The target was a bacterial DUF4259 domain-containing protein, with the sequence: MGSWGMEALESDEGLDLINWVEEQLQDDSTFDAESIVQRLSQHEDLFGFQGDEEFLYDNNVISLVELIIQKAAGKKITSSKQIDQLDGYRLTSIFSKKLQGRLQTIDDTHEWIMLFEGRAREKAKAYLIEITDKLRVVKTTA

The starting design was a 76-residue minibinder: SYAGDSNAELVRLLRDALRAGDARTFFDVAAFVRREHPGERLLQSRLNGLEKAFVNAHGKEPEAARLYAEYLRRVA

Backbone model:
């Protein structure tokens, strides 16, 4: 499974998130994931909920984290020209820790893990650890 | 009846049923979504993913397999 991160972004749910992000971009000059999530949380369009345990759904959190990692690494964002053209990114220490914590909640009771069986499920869990570690070392900007 | 539930509430019911392995509830809500909201692309996309997860996680249980087969006939 050499494309686990790309599978999240290339899934129907990941593409739906990207389209919604593009619709929320206005005068944005940087990729500010926290601001985008706040705008998403004001809608009933199925990306997630606000609340104690409620944030973005599993696939959407994973897709968002992959976008942050790609943006921080200076990689071309092939799934969105609009996001690709933004000049850098904004990531606070508090929001980074929130995303890391949310990724760590994704276990066998979660729908994303339930998509996989056996060895593939083991690889999916290892992938979650990998992207959490990558996110932890992304330079915060505030 | 699910007729008064928002799309977010329908997804919540599906996710709760998925977590519990509650095939009766899951497929009853899924059938409602397929029948009453066929043009709602985002909702249909969410259901597709949740259904795949349900079948993968619980589909070997005899009751879940039977209910899935009934569901497929209902929404065909």
């Amino acid at each position: 499974m050499g494309s686990w991160g790309m599978e999240a972004l290339e899934s129907d749910e990941g593409l739906d998130l990207i389209n919604w992000v593009e619709e929320q971009l206005q005068d944005d000059s940087t990729f500010d994931a926290e601001s985008i999530v706040q705008r998403l949380s004001q809608h009933e369009d199925l990306f997630g909920f606000q609340g104690d345990e409620e944030f973005l759904y599993d696939n959407n959190v994973i897709s968002l984290v992959e976008l942050i990692i790609q943006k921080a690494a200076g990689k071309k964002i092939t799934s969105s020209k609009q996001i690709d053209q933004l000049d850098g990114y904004r990531l606070t220490s508090i929001f980074s820790k929130k995303l890391q914590g949310r990724l760590q909640t994704i276990d066998d009771t979660h729908e994303w893990i339930m998509l996989f069986e056996g060895r593939a499920r083991e690889k999916a869990k290892a992938y979650l650890i990998e992207i959490t570690d990558k996110l932890r070392v992304v330079k915060t900007t505030a | 009846s699910y007729a008064g539930d928002s799309n977010a509430e329908l997804v919540r019911l599906l996710r709760d049923a998925l977590r519990a392995g509650d095939a009766r509830t899951f497929f009853d809500v899924a059938a409602f979504v397929r029948r009453e909201h066929p043009g709602e692309r985002l909702l249909q996309s969410r259901l597709n993913g949740l259904e795949k997860a349900f079948v993968n996680a619980h589909g070997k249980e005899p009751e879940a397999a039977r209910l899935y087969a009934e569901y497929l006939r209902r929404v065909a």

The site combined acidic target residues (Glu13, Asp16, Glu111, Glu117) with hydrophobic ones (Leu46, Phe49, Tyr57, Met114, Leu115). The binder's first helix lay against Phe49, Tyr57, Glu111 and Met114, while its third ran from Asp16 to Glu117. All structures and binding outcomes here came from computation, not experiment. Each mutant was made from the best design so far and compared with it, and every swap was in the binder.

Once arginine 19 to aspartate, arginine 41 to glutamine and asparagine 56 to serine were introduced, the predicted interaction weakened sharply. Arg19 had only grazed the target, but Arg41 had formed a salt bridge with target Asp16, and Asn56 had hydrogen-bonded to the backbone of target Met114. The mutant had no reliable pose. Losing positive charge beside an acidic site was a plausible cause, though no swap could be singled out.

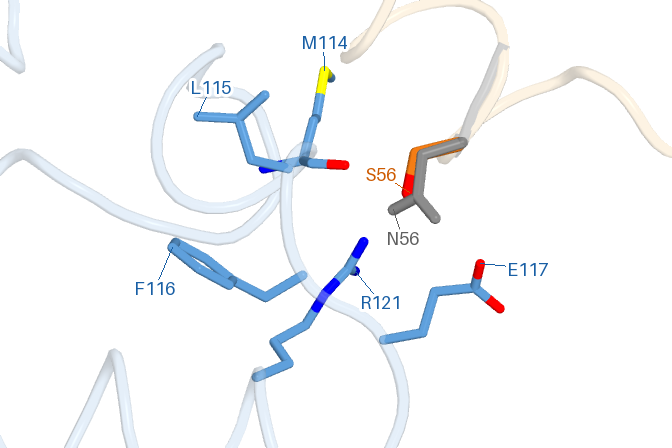
Asparagine 56 to serine, laid onto the earlier pose near target Met114, Leu115 and Glu117, with the old side chain gray, the new one orange and target residues blue. Here and below, any dashes link polar atoms that lie close in one sampled model; the text counts only contacts that most of the models share.

Predicted binding after arginine 19 to glutamate was weaker. Arg19 had made only light contact with target Thr109 and Met114, and the mutant could not be placed with confidence. The charge reversal may have caused repulsion from nearby target carboxylates.

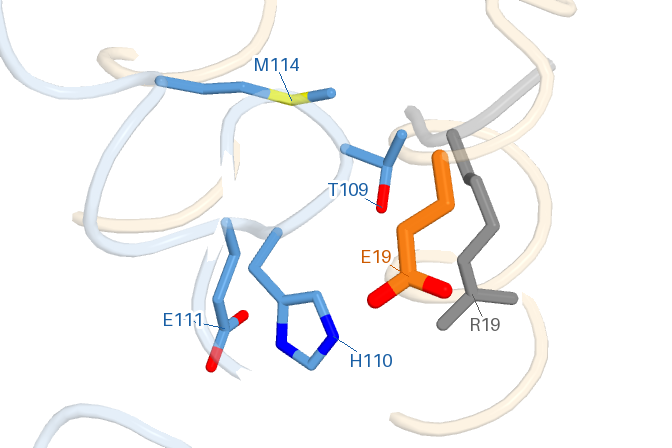
Arginine 19 to glutamate, with target Thr109, His110, Glu111 and Met114.

The arginine 19 to tyrosine variant lost predicted affinity. The ring packed against target Thr109, His110 and Met114, and the residue hydrogen-bonded to the Glu111 backbone, while binder Ala53 lost contact with Glu111. The added contacts apparently did not make up for the missing charge.

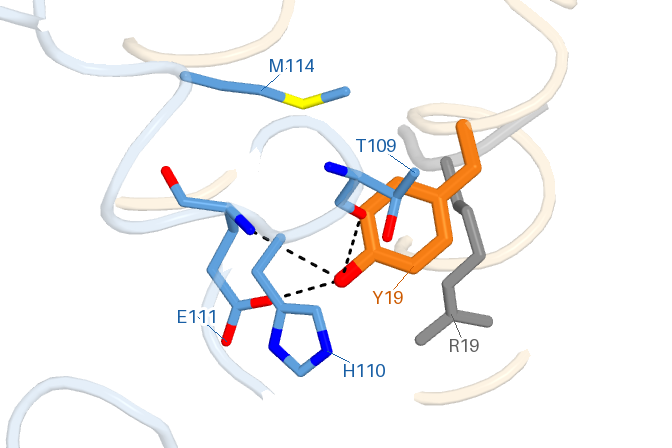
Arginine 19 to tyrosine, with target Thr109, His110, Glu111 and Met114.

Scoring arginine-free position 57 with a swap of alanine 57 to serine suggested better binding. Alanine had simply rested on target Met114. Serine kept that contact and added hydrogen bonds to the Met114 backbone and target Arg121, although binder Asn56 gave up its own bond to Met114. A small hydroxyl seemed well suited to these polar partners, and this mutant became the best design so far.

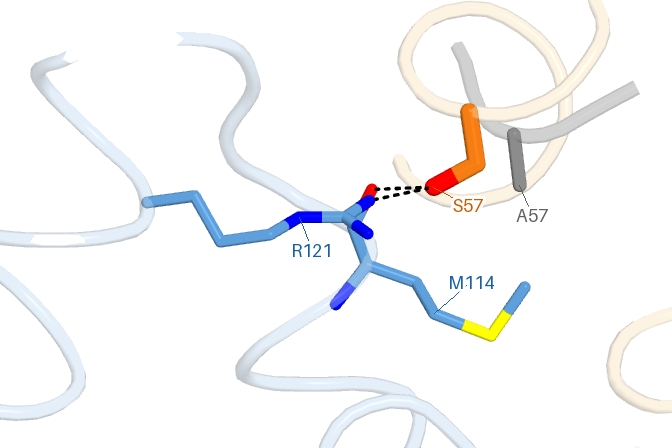
Alanine 57 to serine, with target Met114 and Arg121.

Once lysine 52 to valine was introduced, the modelled interaction weakened. Both side chains packed against target Leu115, but binder Arg15 shifted from target Tyr57 and Glu111 to Asp52. The local contacts did not explain the loss, though valine removed a positive charge and generally suits helices less well.

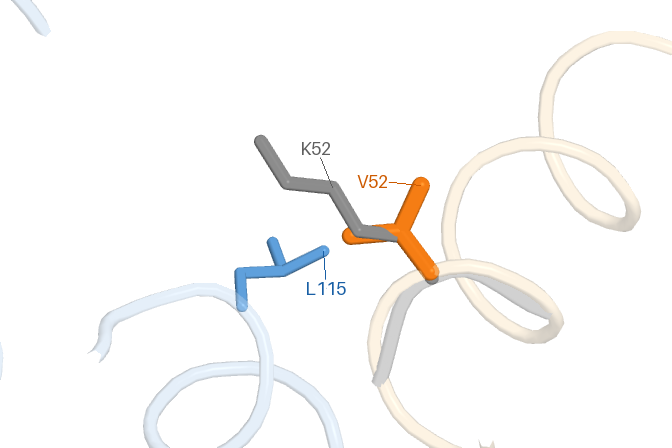
Lysine 52 to valine beside target Leu115, with the old binder laid onto the new pose.

Predicted binding after arginine 15 to leucine and leucine 50 to lysine was stronger. Arg15 had packed against target Phe49 and Tyr57 and paired with Glu54 and Glu111, but lay close to the like-charged target Arg102. Leucine kept the aromatic contacts without that repulsion. Lys50 formed a salt bridge with target Glu111, which Leu50 had only rested against. The pair probably placed charge and hydrophobic surface more suitably, and both swaps were carried forward.

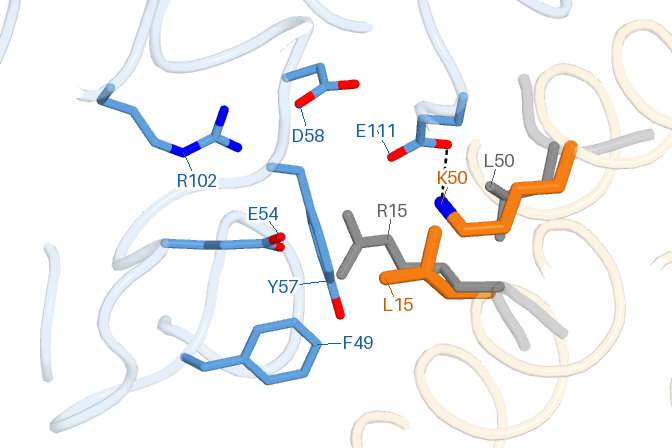
Arginine 15 to leucine and leucine 50 to lysine, with target Phe49, Glu54, Tyr57, Arg102 and Glu111.

The variant with leucine 15 to valine, arginine 19 to asparagine and lysine 50 to asparagine lost much of its predicted affinity. It shortened the side chain lying on target Phe49 and Tyr57 and removed two salt bridges, from Arg19 to target Glu54 and from Lys50 to target Glu111. No dependable pose remained to show which loss mattered.

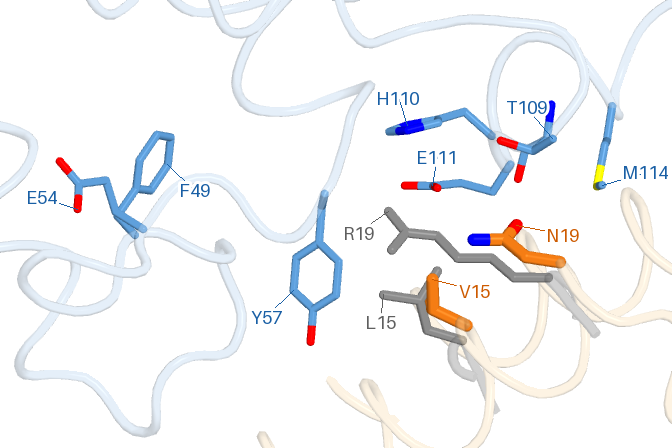
Arginine 19 to asparagine and leucine 15 to valine, with target Phe49, Glu54, Tyr57 and Glu111.

Scoring asparagine 7 to serine, alanine 8 to leucine and valine 11 to phenylalanine suggested much poorer binding. Asn7 had lacked a steady contact, whereas Ala8 had touched target Asp45 and Val11 target Tyr57. The larger side chains may have crowded this end of the helix, but the mutant's placement was too uncertain to tell.

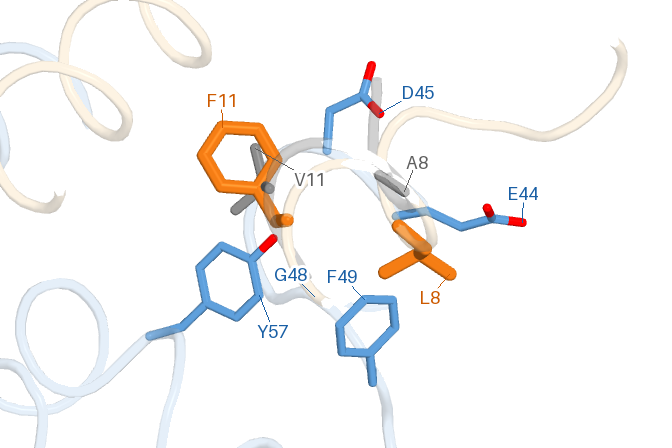
Alanine 8 to leucine and valine 11 to phenylalanine, with target Glu44, Asp45, Phe49 and Tyr57.

Once glycine 49 to alanine and glutamate 61 to arginine were introduced, the predicted interaction weakened greatly. Gly49 had brushed target Leu115, while alanine packed against target Glu13. Neither residue at loop position 61 held a steady contact. Elsewhere, binder Leu15 left target Tyr57, and binder His58 and Lys60 gained contacts with target Met114 and Glu117. These changes did not clearly account for so large a drop.

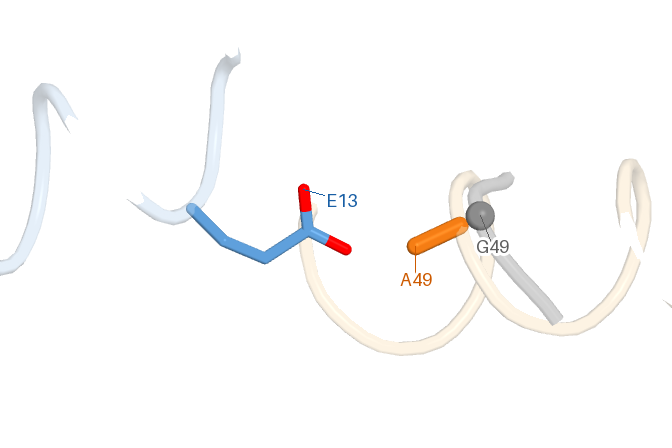
Glycine 49 to alanine, with target Glu13.

Predicted binding after arginine 19 to valine was much weaker. The swap removed the salt bridge to target Glu54 and left no trustworthy pose. As with glutamate and tyrosine, the result suggested that positive charge mattered here.

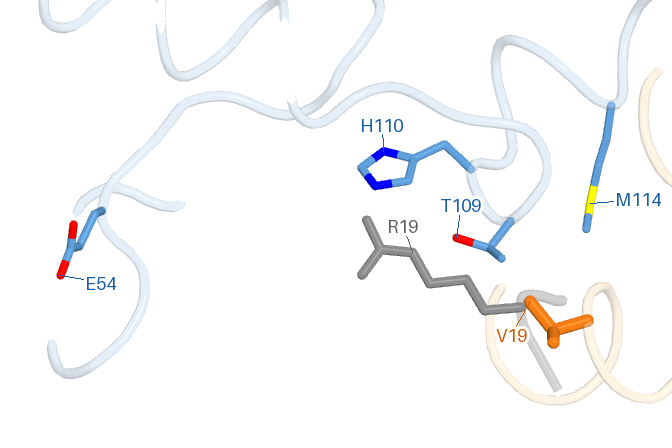
Arginine 19 to valine, with target Glu54, Thr109, His110 and Met114.

The variant with leucine 42 to phenylalanine and asparagine 56 to glycine showed a large loss of predicted affinity. Phenylalanine kept leucine's contacts with target Asp16 and Leu46. Asn56 had packed against target Leu115 and Glu117 and bonded to the Leu115 backbone, whereas glycine only skimmed the surface. Binder Arg46 also lost a salt bridge to target Glu13. Glycine, which also destabilizes helices, was the likelier cause, but was not tested alone.

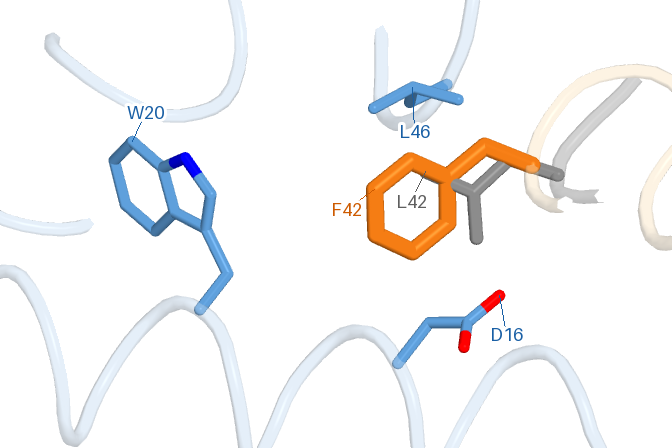
Leucine 42 to phenylalanine, with target Asp16, Trp20 and Leu46.

Scoring leucine 15 to arginine, leucine 42 to asparagine and asparagine 56 to arginine suggested far poorer binding. The swaps put polar groups where leucines had met target Phe49, Tyr57 and Leu46, and replaced the amide bonded to the target Leu115 backbone. With the pose unresolved, their effects could not be separated.

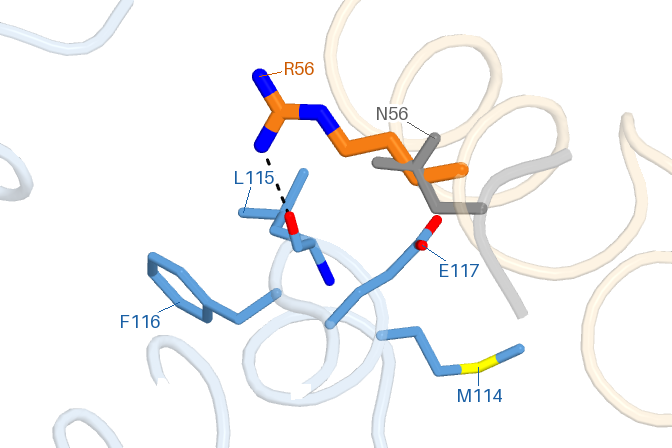
Asparagine 56 to arginine, with target Met114, Leu115, Phe116 and Glu117.

Once asparagine 7 to alanine, leucine 42 to methionine and glycine 49 to alanine were introduced, the predicted interaction strengthened. Position 7 still had no steady contact, Met42 kept leucine's packing against target Asp16 and Leu46, and Ala49 lightly touched target Glu13 and Leu115. Binder Arg46 moved its salt bridge from target Glu13 to Asp16. Helix stabilization by the alanines or a better fit by flexible methionine might have helped, although Ala49 had also appeared in a much poorer mutant. All three swaps were carried forward.

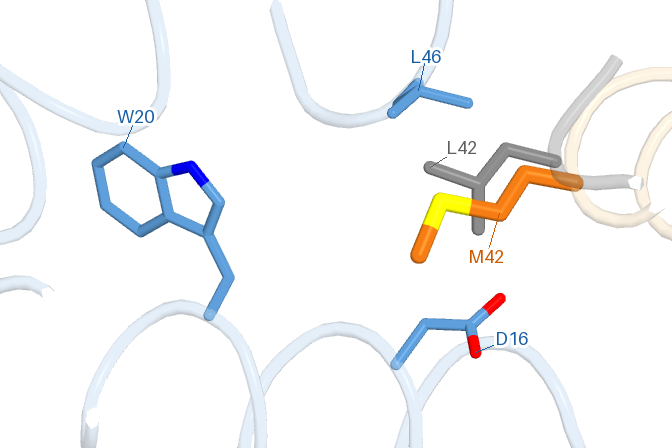
Leucine 42 to methionine, with target Asp16, Trp20 and Leu46.

Predicted binding after leucine 15 to asparagine and arginine 46 to serine was far weaker, and no reliable pose emerged. Leu15 had covered target Phe49 and Tyr57. Arg46 had packed against target Glu13 and Leu46, paired with Asp16 and bonded to the Leu46 backbone. Short polar residues could probably fill neither role.

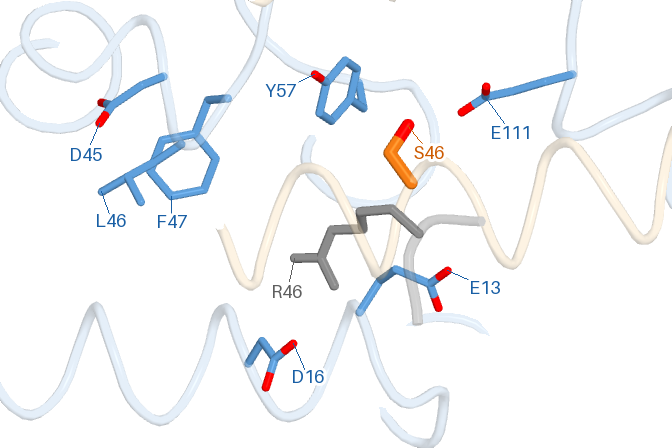
Arginine 46 to serine, with target Glu13, Asp16, Leu46 and Tyr57.

The alanine 49 to phenylalanine variant roughly kept its predicted affinity. Where alanine had made only glancing contacts, the ring packed against target Glu13, Glu111, Trp112 and Leu115. There was evidently room for it, but burial beside two carboxylates may have offset the extra packing. The swap was not kept.

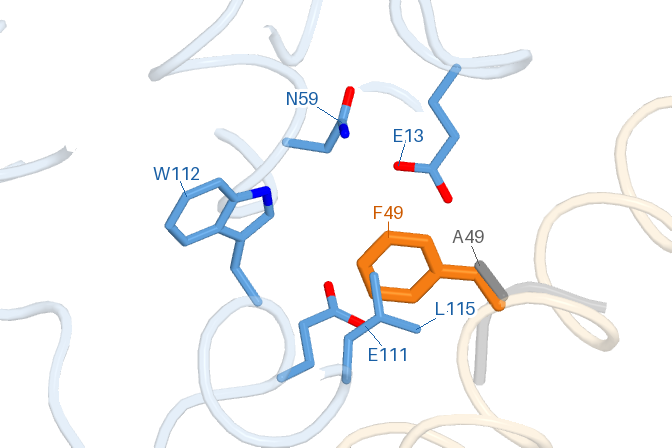
Alanine 49 to phenylalanine, with target Glu13, Glu111, Trp112 and Leu115.

Scoring arginine 46 to aspartate and asparagine 56 to methionine suggested much poorer binding. Aspartate put a negative charge where arginine had met target Glu13 and Asp16, and methionine lacked the amide that had bonded to the target Leu115 backbone. Either could have contributed, and the mutant's pose was uncertain.

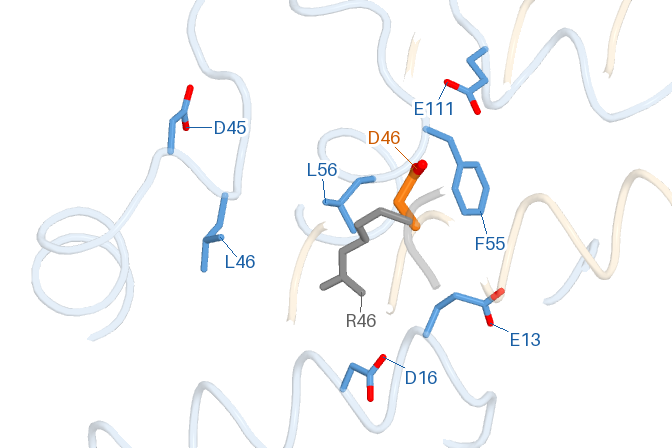
Arginine 46 to aspartate, with target Glu13, Asp16, Asp45 and Leu46.

The best design overall carried Ala7, Leu15, Met42, Ala49, Lys50 and Ser57. It had a confidently modelled interface and was predicted to bind far better than the starting design. Its sequence was: SYAGDSAAELVRLLLDALRAGDARTFFDVAAFVRREHPGERMLQSRLNAKEKAFVNSHGKEPEAARLYAEYLRRVA

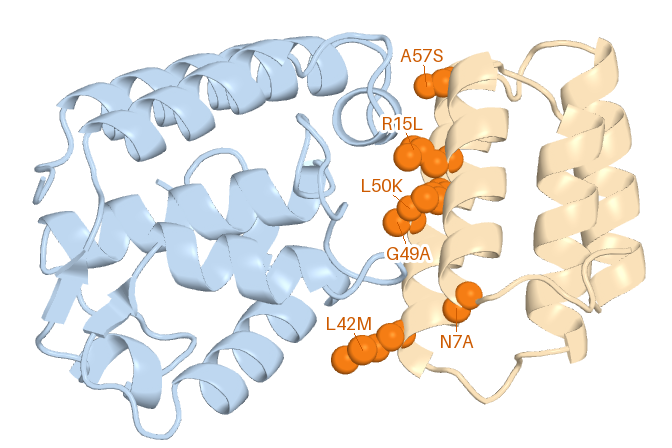
The final complex, with the target pale blue, the binder pale orange and side chains that differ from the start shown as orange spheres.

Overall, the predictions favored a binder with positive charges facing the target's carboxylates: Arg19 at Glu54, Arg41 and Arg46 at Asp16, and Lys50 at Glu111. They favored medium-sized hydrophobic side chains alongside these, with Leu15 on target Phe49 and Tyr57 and Met42 on target Leu46. Compact polar residues, Asn56 and Ser57, suited the backbone of target Leu115 and Met114. Single swaps supported Arg19, Ser57 and lysine over valine at position 52, whereas the other preferences rested on combined swaps. Extra bulk at binder position 49 brought no predicted gain. The predictions argued against removing or reversing the binder's positive charges at positions 19, 41, 46 and 50 and, more tentatively, against enlarging Ala8 and Val11 or replacing Asn56.